The target is a DUF5329 domain-containing protein from Burkholderiales.

Target sequence: MFQRIPIGLVMLAVSMTMTAKAGEAQPVVQAEIASLLSRLETSDCRFNRNGTWHSGMEAKAHLLTKLHYLENRTTLTSTEQFIELAASKSSVSGKPYLVKCGDTSAQPSALWLTTQLQALRAARASSPNTASRPAAPGQP

Starting minibinder sequence: SSEAAEIIDELEKQLEKVDDLEYRIELLFMMFRHLIKLMKDPNASEEDKEELKRLMRINIAKIREAAKDQPEMLKAVDEAQDVINSN

Structure prediction before any mutation:
């Protein structure tokens, strides 16, 4: 199915790139959340929700559902806020979400995701052409 | 009241996109927790609190129907109802 784009839509798209809406996360936060969900989806870990163990694909689908809810109700100001609000515990039971990878013991999903966030930030900082770190004049 | 109508309308739109029963119940409870937070806001008027309780009762009824075959979920619904009744 091919979509035709009228000239008015091109002008609107340009305008939208200049506007940040209340309720939507900053682009860097959106990119980090997408990366975390990808790491979760491609992991060989299992994720416990309400006593049942799920695959990374199932865990991603669940967190995307909660992400869409949160994006309509609050402005996510950090990726850590997303982890706390969506990935820490069940809204139904209050039980913490857990993750188990290989032979390691289960740990809180919030802790595991925070570790993944630190790793992806470290990998981004070591990239030769990192756009996420503004170059300061006179480089320290 | 128009804010209450917007809250319910937006949740229903999101629920239309979600087929999984567990996911629907999680969203309904996320909404319930949000409404509790608004009801406990010290700046909320008594009129706002009564409207929020009305919304919470509607939300609870939707959860109870969705969870009717899940005893552990019904326990969580009963606890949620107690929160409404205590406030």

All structures and binding outcomes here are computed predictions, not measurements.

## Mutant 1

Q: In binder helix 2, Glu22 forms a salt bridge with target Arg49, while Glu26 pairs with target Lys66 and hydrogen-bonds to Ser91. What happens on changing glutamate 22 to tyrosine and glutamate 26 to tryptophan?

A: Computed binding goes down sharply, and the binder cannot be placed reliably on the target. Neutral rings cannot replace salt bridges, which probably matters, though either edit could be responsible. The starting design remains the baseline, the design on which the next mutant is built.

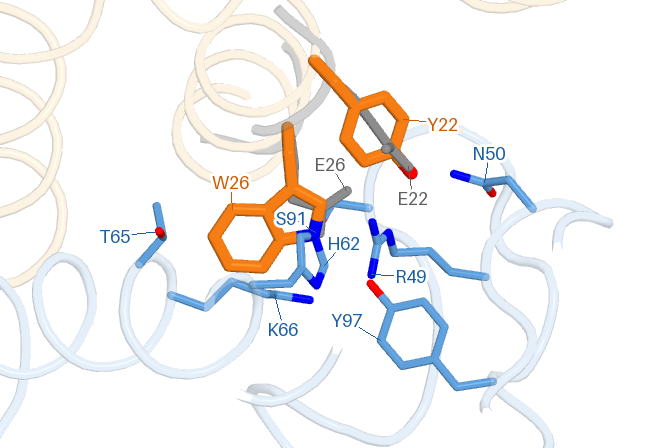
Glutamate 22 to tyrosine and glutamate 26 to tryptophan, overlaid on the earlier pose, with old side chains gray, new ones orange and target residues, including Arg49, Lys66 and Ser91, blue. Throughout, dashed lines are the polar contacts of just the one model drawn; the description keeps to bonds found in a majority of the models.

## Mutant 2

Q: Binder Glu10, in helix 1, rests against target Asn72, and binder Ala76, in helix 4, grazes target Val92. What about glutamate 10 to histidine with alanine 76 to lysine?

A: This is a far poorer predicted binder, and it is dropped. No dependable pose shows why, although a charged lysine may be ill suited to the nonpolar valine.

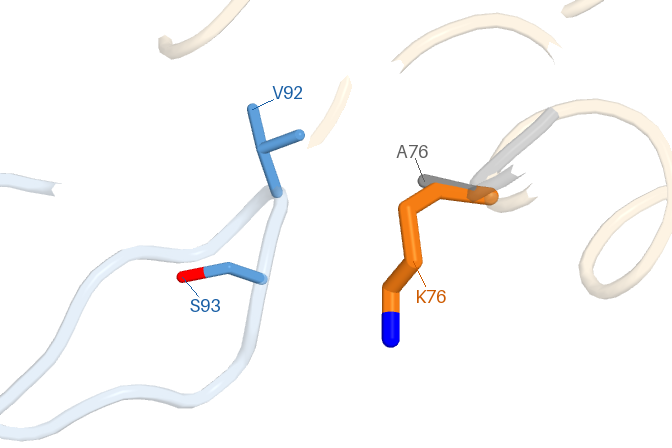
Alanine 76 to lysine, overlaid on the earlier pose beside target Val92 and Ser93.

## Mutant 3

Q: Binder Glu26 engages target Lys66 and Ser91, and a helical turn later Phe29 lies against target Ser91 and Val92. What do glutamate 26 to leucine and phenylalanine 29 to histidine do?

A: They are predicted to impair binding severely and are discarded. The pose is too uncertain to read, but the pair plausibly mismatches both sites, putting a hydrocarbon beside a charge and a more polar ring beside valine.

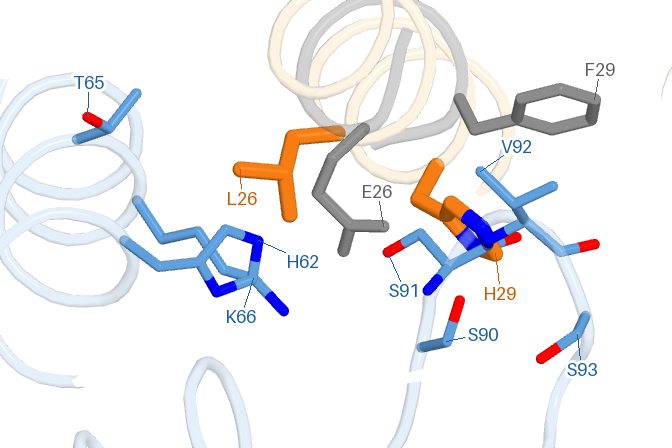
Glutamate 26 to leucine and phenylalanine 29 to histidine on the earlier pose, near target Lys66, Ser91 and Val92.

## Mutant 4

Q: Binder Glu10 touches target Asn72, and binder Ala76 only just reaches target Val92. How does glutamate 10 to asparagine fare with alanine 76 to histidine?

A: Predicted binding is improved, and both edits enter the baseline. In a shifted pose, His76 sits against target Val92 and Ser93, Asn10 brushes target Arg73, and binder Met31 stops packing against target Tyr69. The ring may cover loop surface that alanine could not, but neither edit is tested alone.

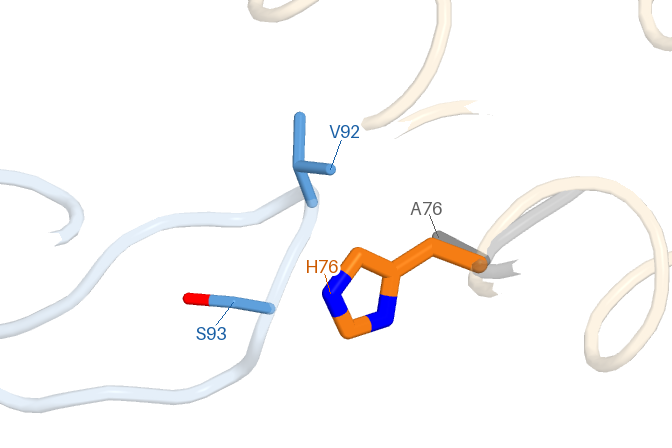
Alanine 76 to histidine in the new pose, with target Val92 and Ser93.

## Mutant 5

Q: Binder Phe29 covers target Ser91 and Val92, and binder His76 meets Val92 and Ser93 on the same loop. What follows from phenylalanine 29 to lysine plus histidine 76 to phenylalanine?

A: Predicted binding is greatly reduced, with no trustworthy pose, so the baseline stands. Losing the ring at 29 is a possible cause, but this pair cannot separate the two edits.

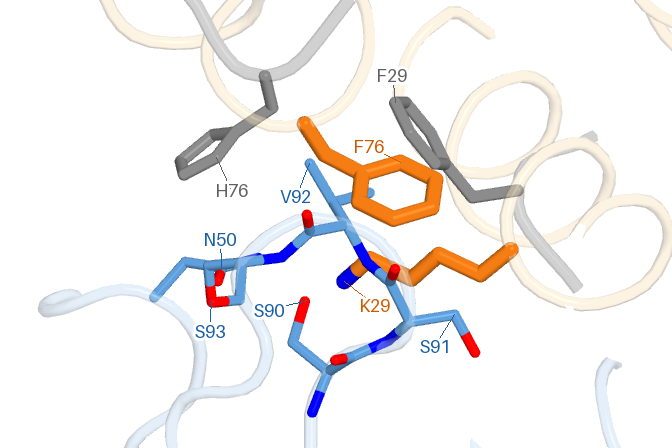
Phenylalanine 29 to lysine and histidine 76 to phenylalanine on the earlier pose, by target Ser91, Val92 and Ser93.

## Mutant 6

Q: Met31, in binder helix 2, leans on target Arg73 and hydrogen-bonds through its backbone to target Tyr69. What is the effect of methionine 31 to glutamate?

A: Computed binding goes up, and Glu31 joins the baseline. It keeps the backbone bond, adds a hydrogen bond and packing with target Tyr69, and forms a salt bridge with Arg73. As the pose adjusts, binder Ile7 also settles against that arginine, and binder Gln14 bonds to the backbone of target Thr65. Giving the arginine an opposite charge likely contributes to the gain.

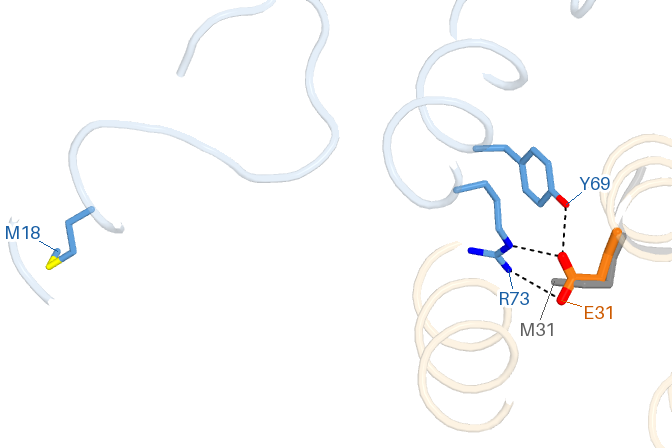
Methionine 31 to glutamate, with target Tyr69 and Arg73.

## Mutant 7

Q: Binder Phe29 lies over target Ser91 and Val92. What does phenylalanine 29 to lysine do alone?

A: It is predicted to weaken binding drastically and is not kept. No reliable complex emerges, but a flexible, charged chain is presumably a poor substitute for a flat, nonpolar face against this loop. This edit could be enough to account for mutant 5.

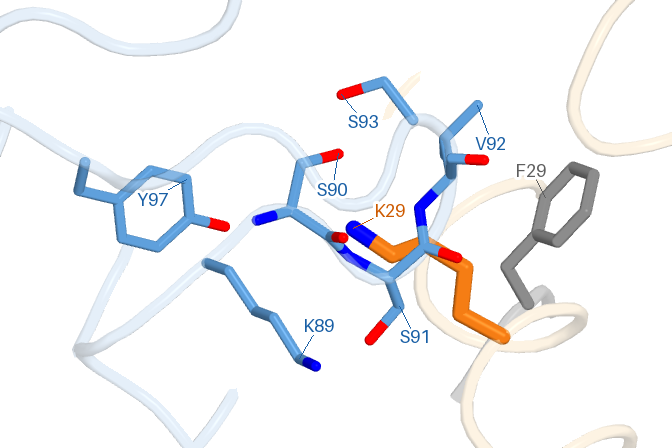
Phenylalanine 29 to lysine on the earlier pose, beside target Ser91 and Val92.

## Mutant 8

Q: Binder Glu22 pairs with target Arg49. Its neighbor Tyr23 lies along Ala61, His62 and Thr65 of a target helix, bonding to the His62 backbone. What about glutamate 22 to phenylalanine and tyrosine 23 to glutamate?

A: Computed binding goes down steeply, and the baseline holds. The binder shifts, and neither new residue keeps a consistent contact. Losing a salt bridge and helix packing together probably loosens this end of the interface.

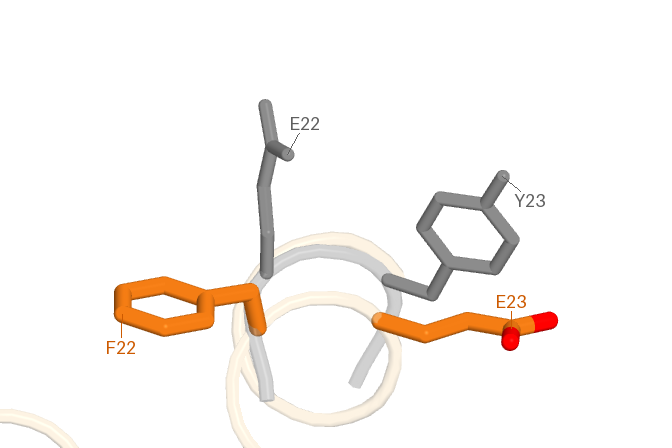
Glutamate 22 to phenylalanine and tyrosine 23 to glutamate, with the old binder overlaid on the new pose.

## Mutant 9

Q: Binder Tyr23 spans target Ala61, His62 and Thr65. How does tyrosine 23 to isoleucine compare?

A: Predicted binding is essentially unchanged, so the baseline keeps tyrosine. Ile23 still touches target His62 and Thr65 but gives up Ala61 and the hydrogen bond. Binder Glu22 trades packing against target Arg49 for a bond to Asn50, and binder Gln14 leaves target His68. A smaller nonpolar side chain appears sufficient at 23.

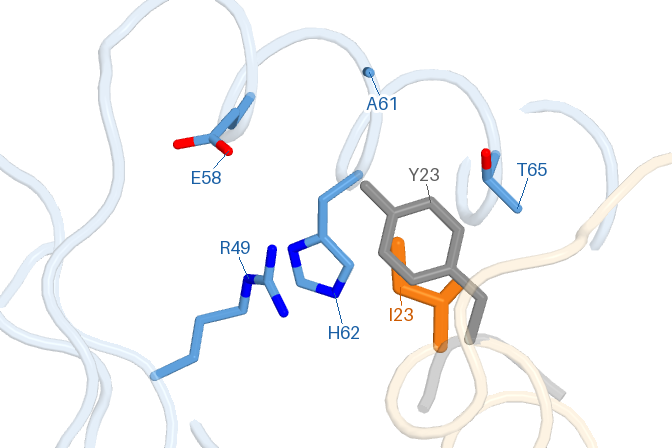
Tyrosine 23 to isoleucine, with target Ala61, His62 and Thr65.

## Mutant 10

Q: Gln14, in binder helix 1, touches target His68 and Tyr69 and bonds to the backbones of Thr65 and Tyr69. Arg33, in binder helix 2, bonds to the backbone of target Ser91. What comes of glutamine 14 to asparagine with arginine 33 to lysine?

A: The pair is predicted to impair binding and is set aside. Lys33 preserves the arginine's contacts, but Asn14 has no stable partner, and the pose moves, separating binder Ile7 from target Arg73. Asparagine, one carbon shorter, may lack the reach, although Lys33 could also contribute.

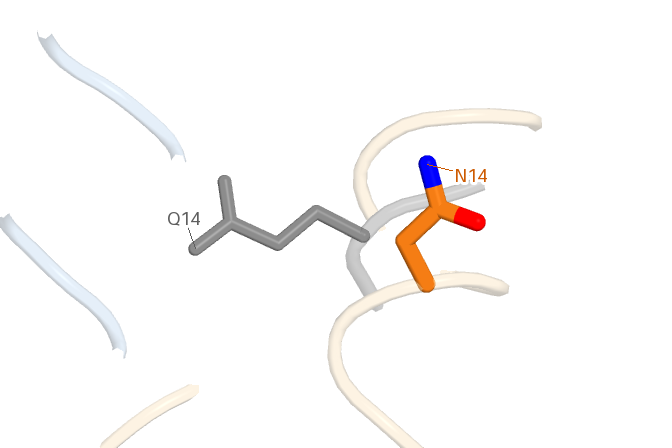
Glutamine 14 to asparagine, with the old binder overlaid on the new pose.

## Mutant 11

Q: Binder Glu31 engages target Tyr69 and Arg73, while binder His76 meets target Val92 and Ser93. What happens with glutamate 31 to methionine and histidine 76 to tyrosine?

A: Computed binding stays about level, and neither edit is adopted. Met31 lacks the salt bridge, and Tyr76 touches the same loop residues as histidine. The binder shifts, its Ile7 leaving target Arg73 while its Arg33 gains a bond to the backbone of target Val92. Since glutamate outperforms methionine in mutant 6, Tyr76 may be offsetting a loss.

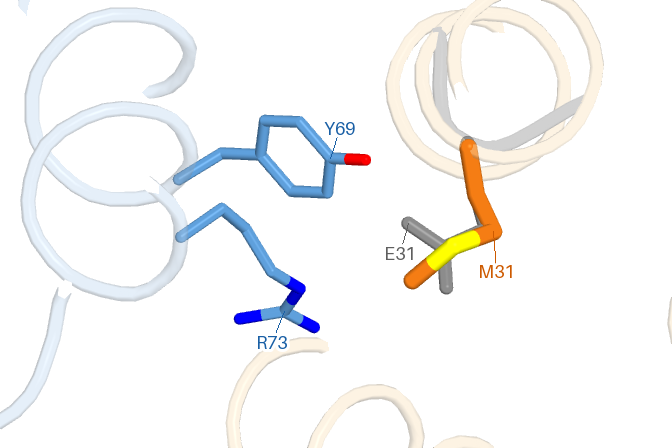
Glutamate 31 to methionine in the new pose, with target Tyr69 and Arg73.

## Mutant 12

Q: Binder Glu22 bridges to target Arg49, and binder Arg33 both packs and bonds with target Ser91. What do glutamate 22 to glutamine and arginine 33 to asparagine bring?

A: Predicted binding is reduced, leaving the baseline in place. In the altered pose, Gln22 has no lasting contact, and Asn33 keeps the hydrogen bond without the packing. Because glutamine is so close to glutamate in shape, charge may be what counts at 22, though the edit at 33 could share the blame.

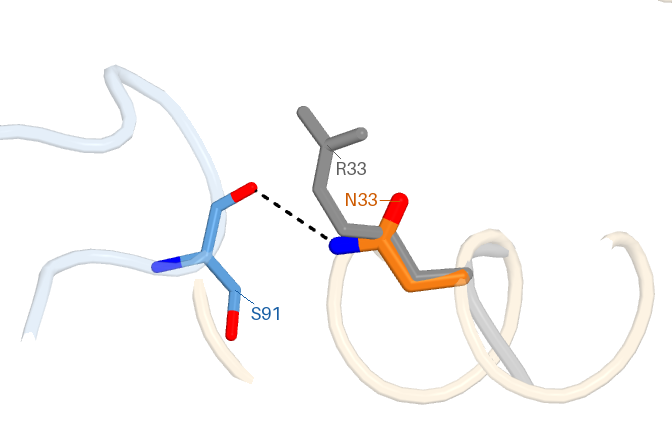
Arginine 33 to asparagine in the new pose, with target Ser91.

## Mutant 13

Q: In binder helix 2, Tyr23 covers target Ala61, His62 and Thr65, and Leu27 sits against target Thr65 and Tyr69. What about tyrosine 23 to histidine with leucine 27 to lysine?

A: The result is a much poorer predicted binder with no credible pose, and it is rejected. Position 23 tolerates isoleucine, so suspicion falls on placing a charge in the leucine's packed site, but histidine is not tested separately.

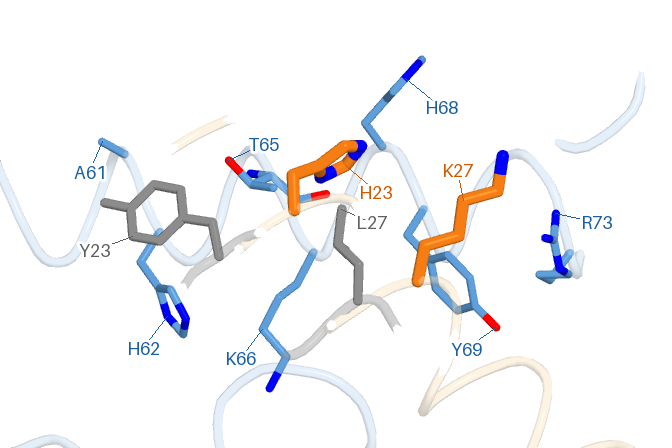
Tyrosine 23 to histidine and leucine 27 to lysine on the earlier pose, near target His62, Thr65 and Tyr69.

## Mutant 14

Q: Ile7, in binder helix 1, meets target Arg73 through packing and a backbone hydrogen bond, and binder Tyr23 lies on target Ala61, His62 and Thr65. How do isoleucine 7 to asparagine and tyrosine 23 to isoleucine fare together?

A: They are predicted to strengthen binding, and both pass into the baseline. Asn7 retains the arginine contacts, Ile23 touches target His62 and Thr65, and binder Asn10 gains hydrogen bonds to target Asn72 and Arg73. Ile23 alone is neutral in mutant 9, which points to Asn7 or the combination, perhaps by letting helix 1 settle against this polar patch.

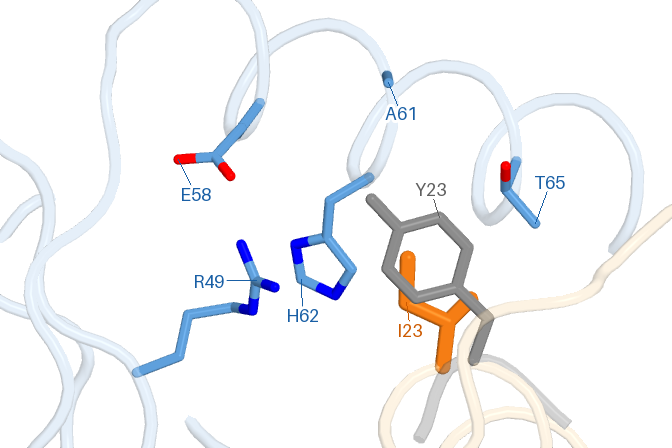
Tyrosine 23 to isoleucine, near target Ala61, His62 and Thr65.

## Mutant 15

Q: Ile8, in binder helix 1, skims target Arg73, and binder His76 rests on target Val92 and Ser93. What follows from isoleucine 8 to arginine and histidine 76 to phenylalanine?

A: Predicted binding is about the same, and the baseline is retained. Arg8 stays peripheral, while Phe76 covers the same two loop residues. This suggests that a ring at 76 matters more than histidine's polar atoms.

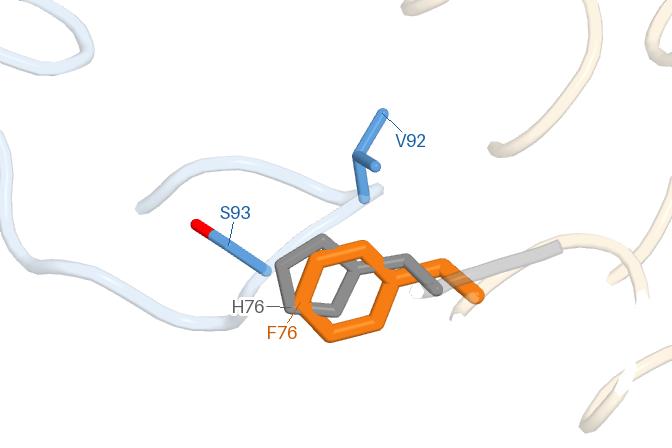
Histidine 76 to phenylalanine, with target Val92 and Ser93.

## Mutant 16

Q: Binder Asn7 contacts target Arg73, and Met30, in binder helix 2, nestles among target Lys66, Tyr69 and Leu70. What is the effect of asparagine 7 to tyrosine with methionine 30 to leucine?

A: Computed binding goes far down, and both edits are discarded. The pose changes: Tyr7 hardly reaches target Arg73, binder Asn10 loses its bonds to target Asn72 and Arg73, and Leu30 touches target Ser91 instead of Leu70. Bulky tyrosine may disrupt the polar patch, branched leucine may lack methionine's reach, or both.

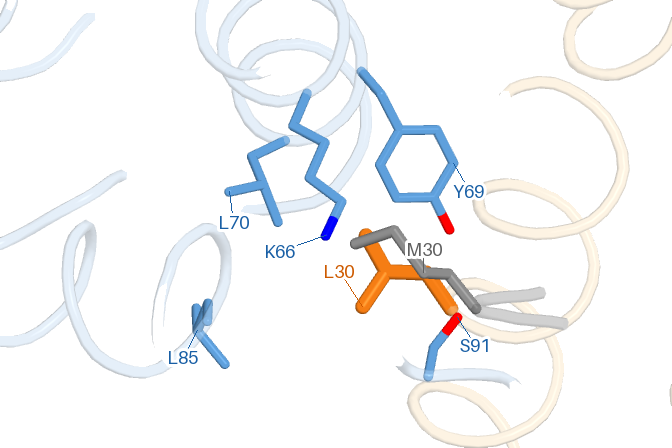
Methionine 30 to leucine, with target Lys66, Tyr69, Leu70 and Ser91.

## Mutant 17

Q: Binder Asn7 and Glu31 both engage target Arg73, and Glu31 also bonds to target Tyr69. What happens with asparagine 7 to glutamine and glutamate 31 to alanine?

A: This is a poorer predicted binder, so the baseline stays. Gln7 keeps the asparagine's contacts in a shifted pose, but Ala31 retains only its backbone bond to target Tyr69. Losing the carboxylate is the likelier cause, in line with mutant 6.

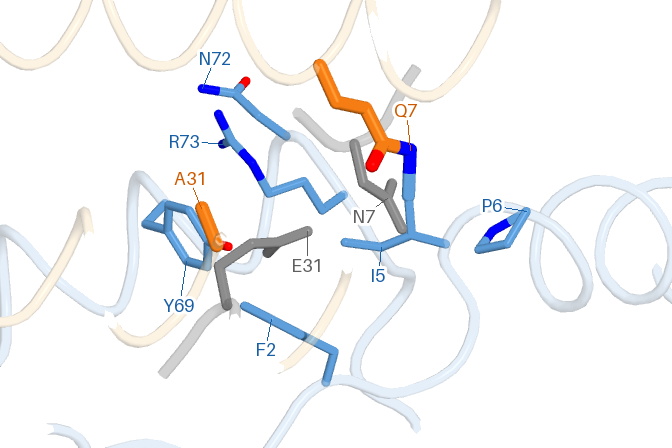
Asparagine 7 to glutamine and glutamate 31 to alanine, with target Tyr69, Asn72 and Arg73.

## The resulting design

The best design is mutant 14, a far better predicted binder than the start, with a confidently modelled interface. It carries isoleucine 7 to asparagine, glutamate 10 to asparagine, tyrosine 23 to isoleucine, methionine 31 to glutamate and alanine 76 to histidine.

Final sequence: SSEAAENIDNLEKQLEKVDDLEIRIELLFMEFRHLIKLMKDPNASEEDKEELKRLMRINIAKIREAAKDQPEMLKHVDEAQDVINSN

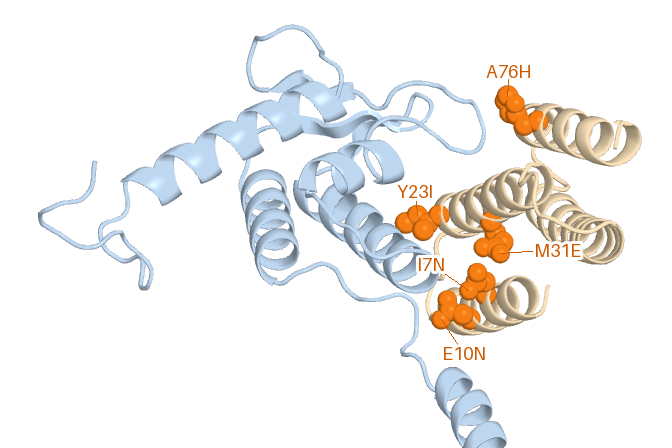
The whole final complex, with the target pale blue, the binder pale orange and side chains that differ from the start as orange spheres.

## What this target wants

The predictions favor acidic side chains at binder positions 22, 26 and 31, facing target Arg49, Lys66 and Arg73, although only 31 is tested alone. Between them, they favor nonpolar packing: binder Leu27 and Met30 against the target helix around Tyr69, and binder Phe29 against target Ser91 and Val92. Isoleucine or tyrosine serves at binder position 23, and a ring at 76 appears to suit target Val92 and Ser93. In binder helix 1, the favored residues are the amides Asn7, Asn10 and the longer Gln14, while Arg33 in helix 2 bonds to the target loop's backbone.

The clearest thing to avoid in the binder is lysine at 29. Paired edits also argue, less directly, against removing the acids, shortening 14 or 33, placing a charge at 23, 27 or 76, and combining tyrosine at 7 with leucine at 30.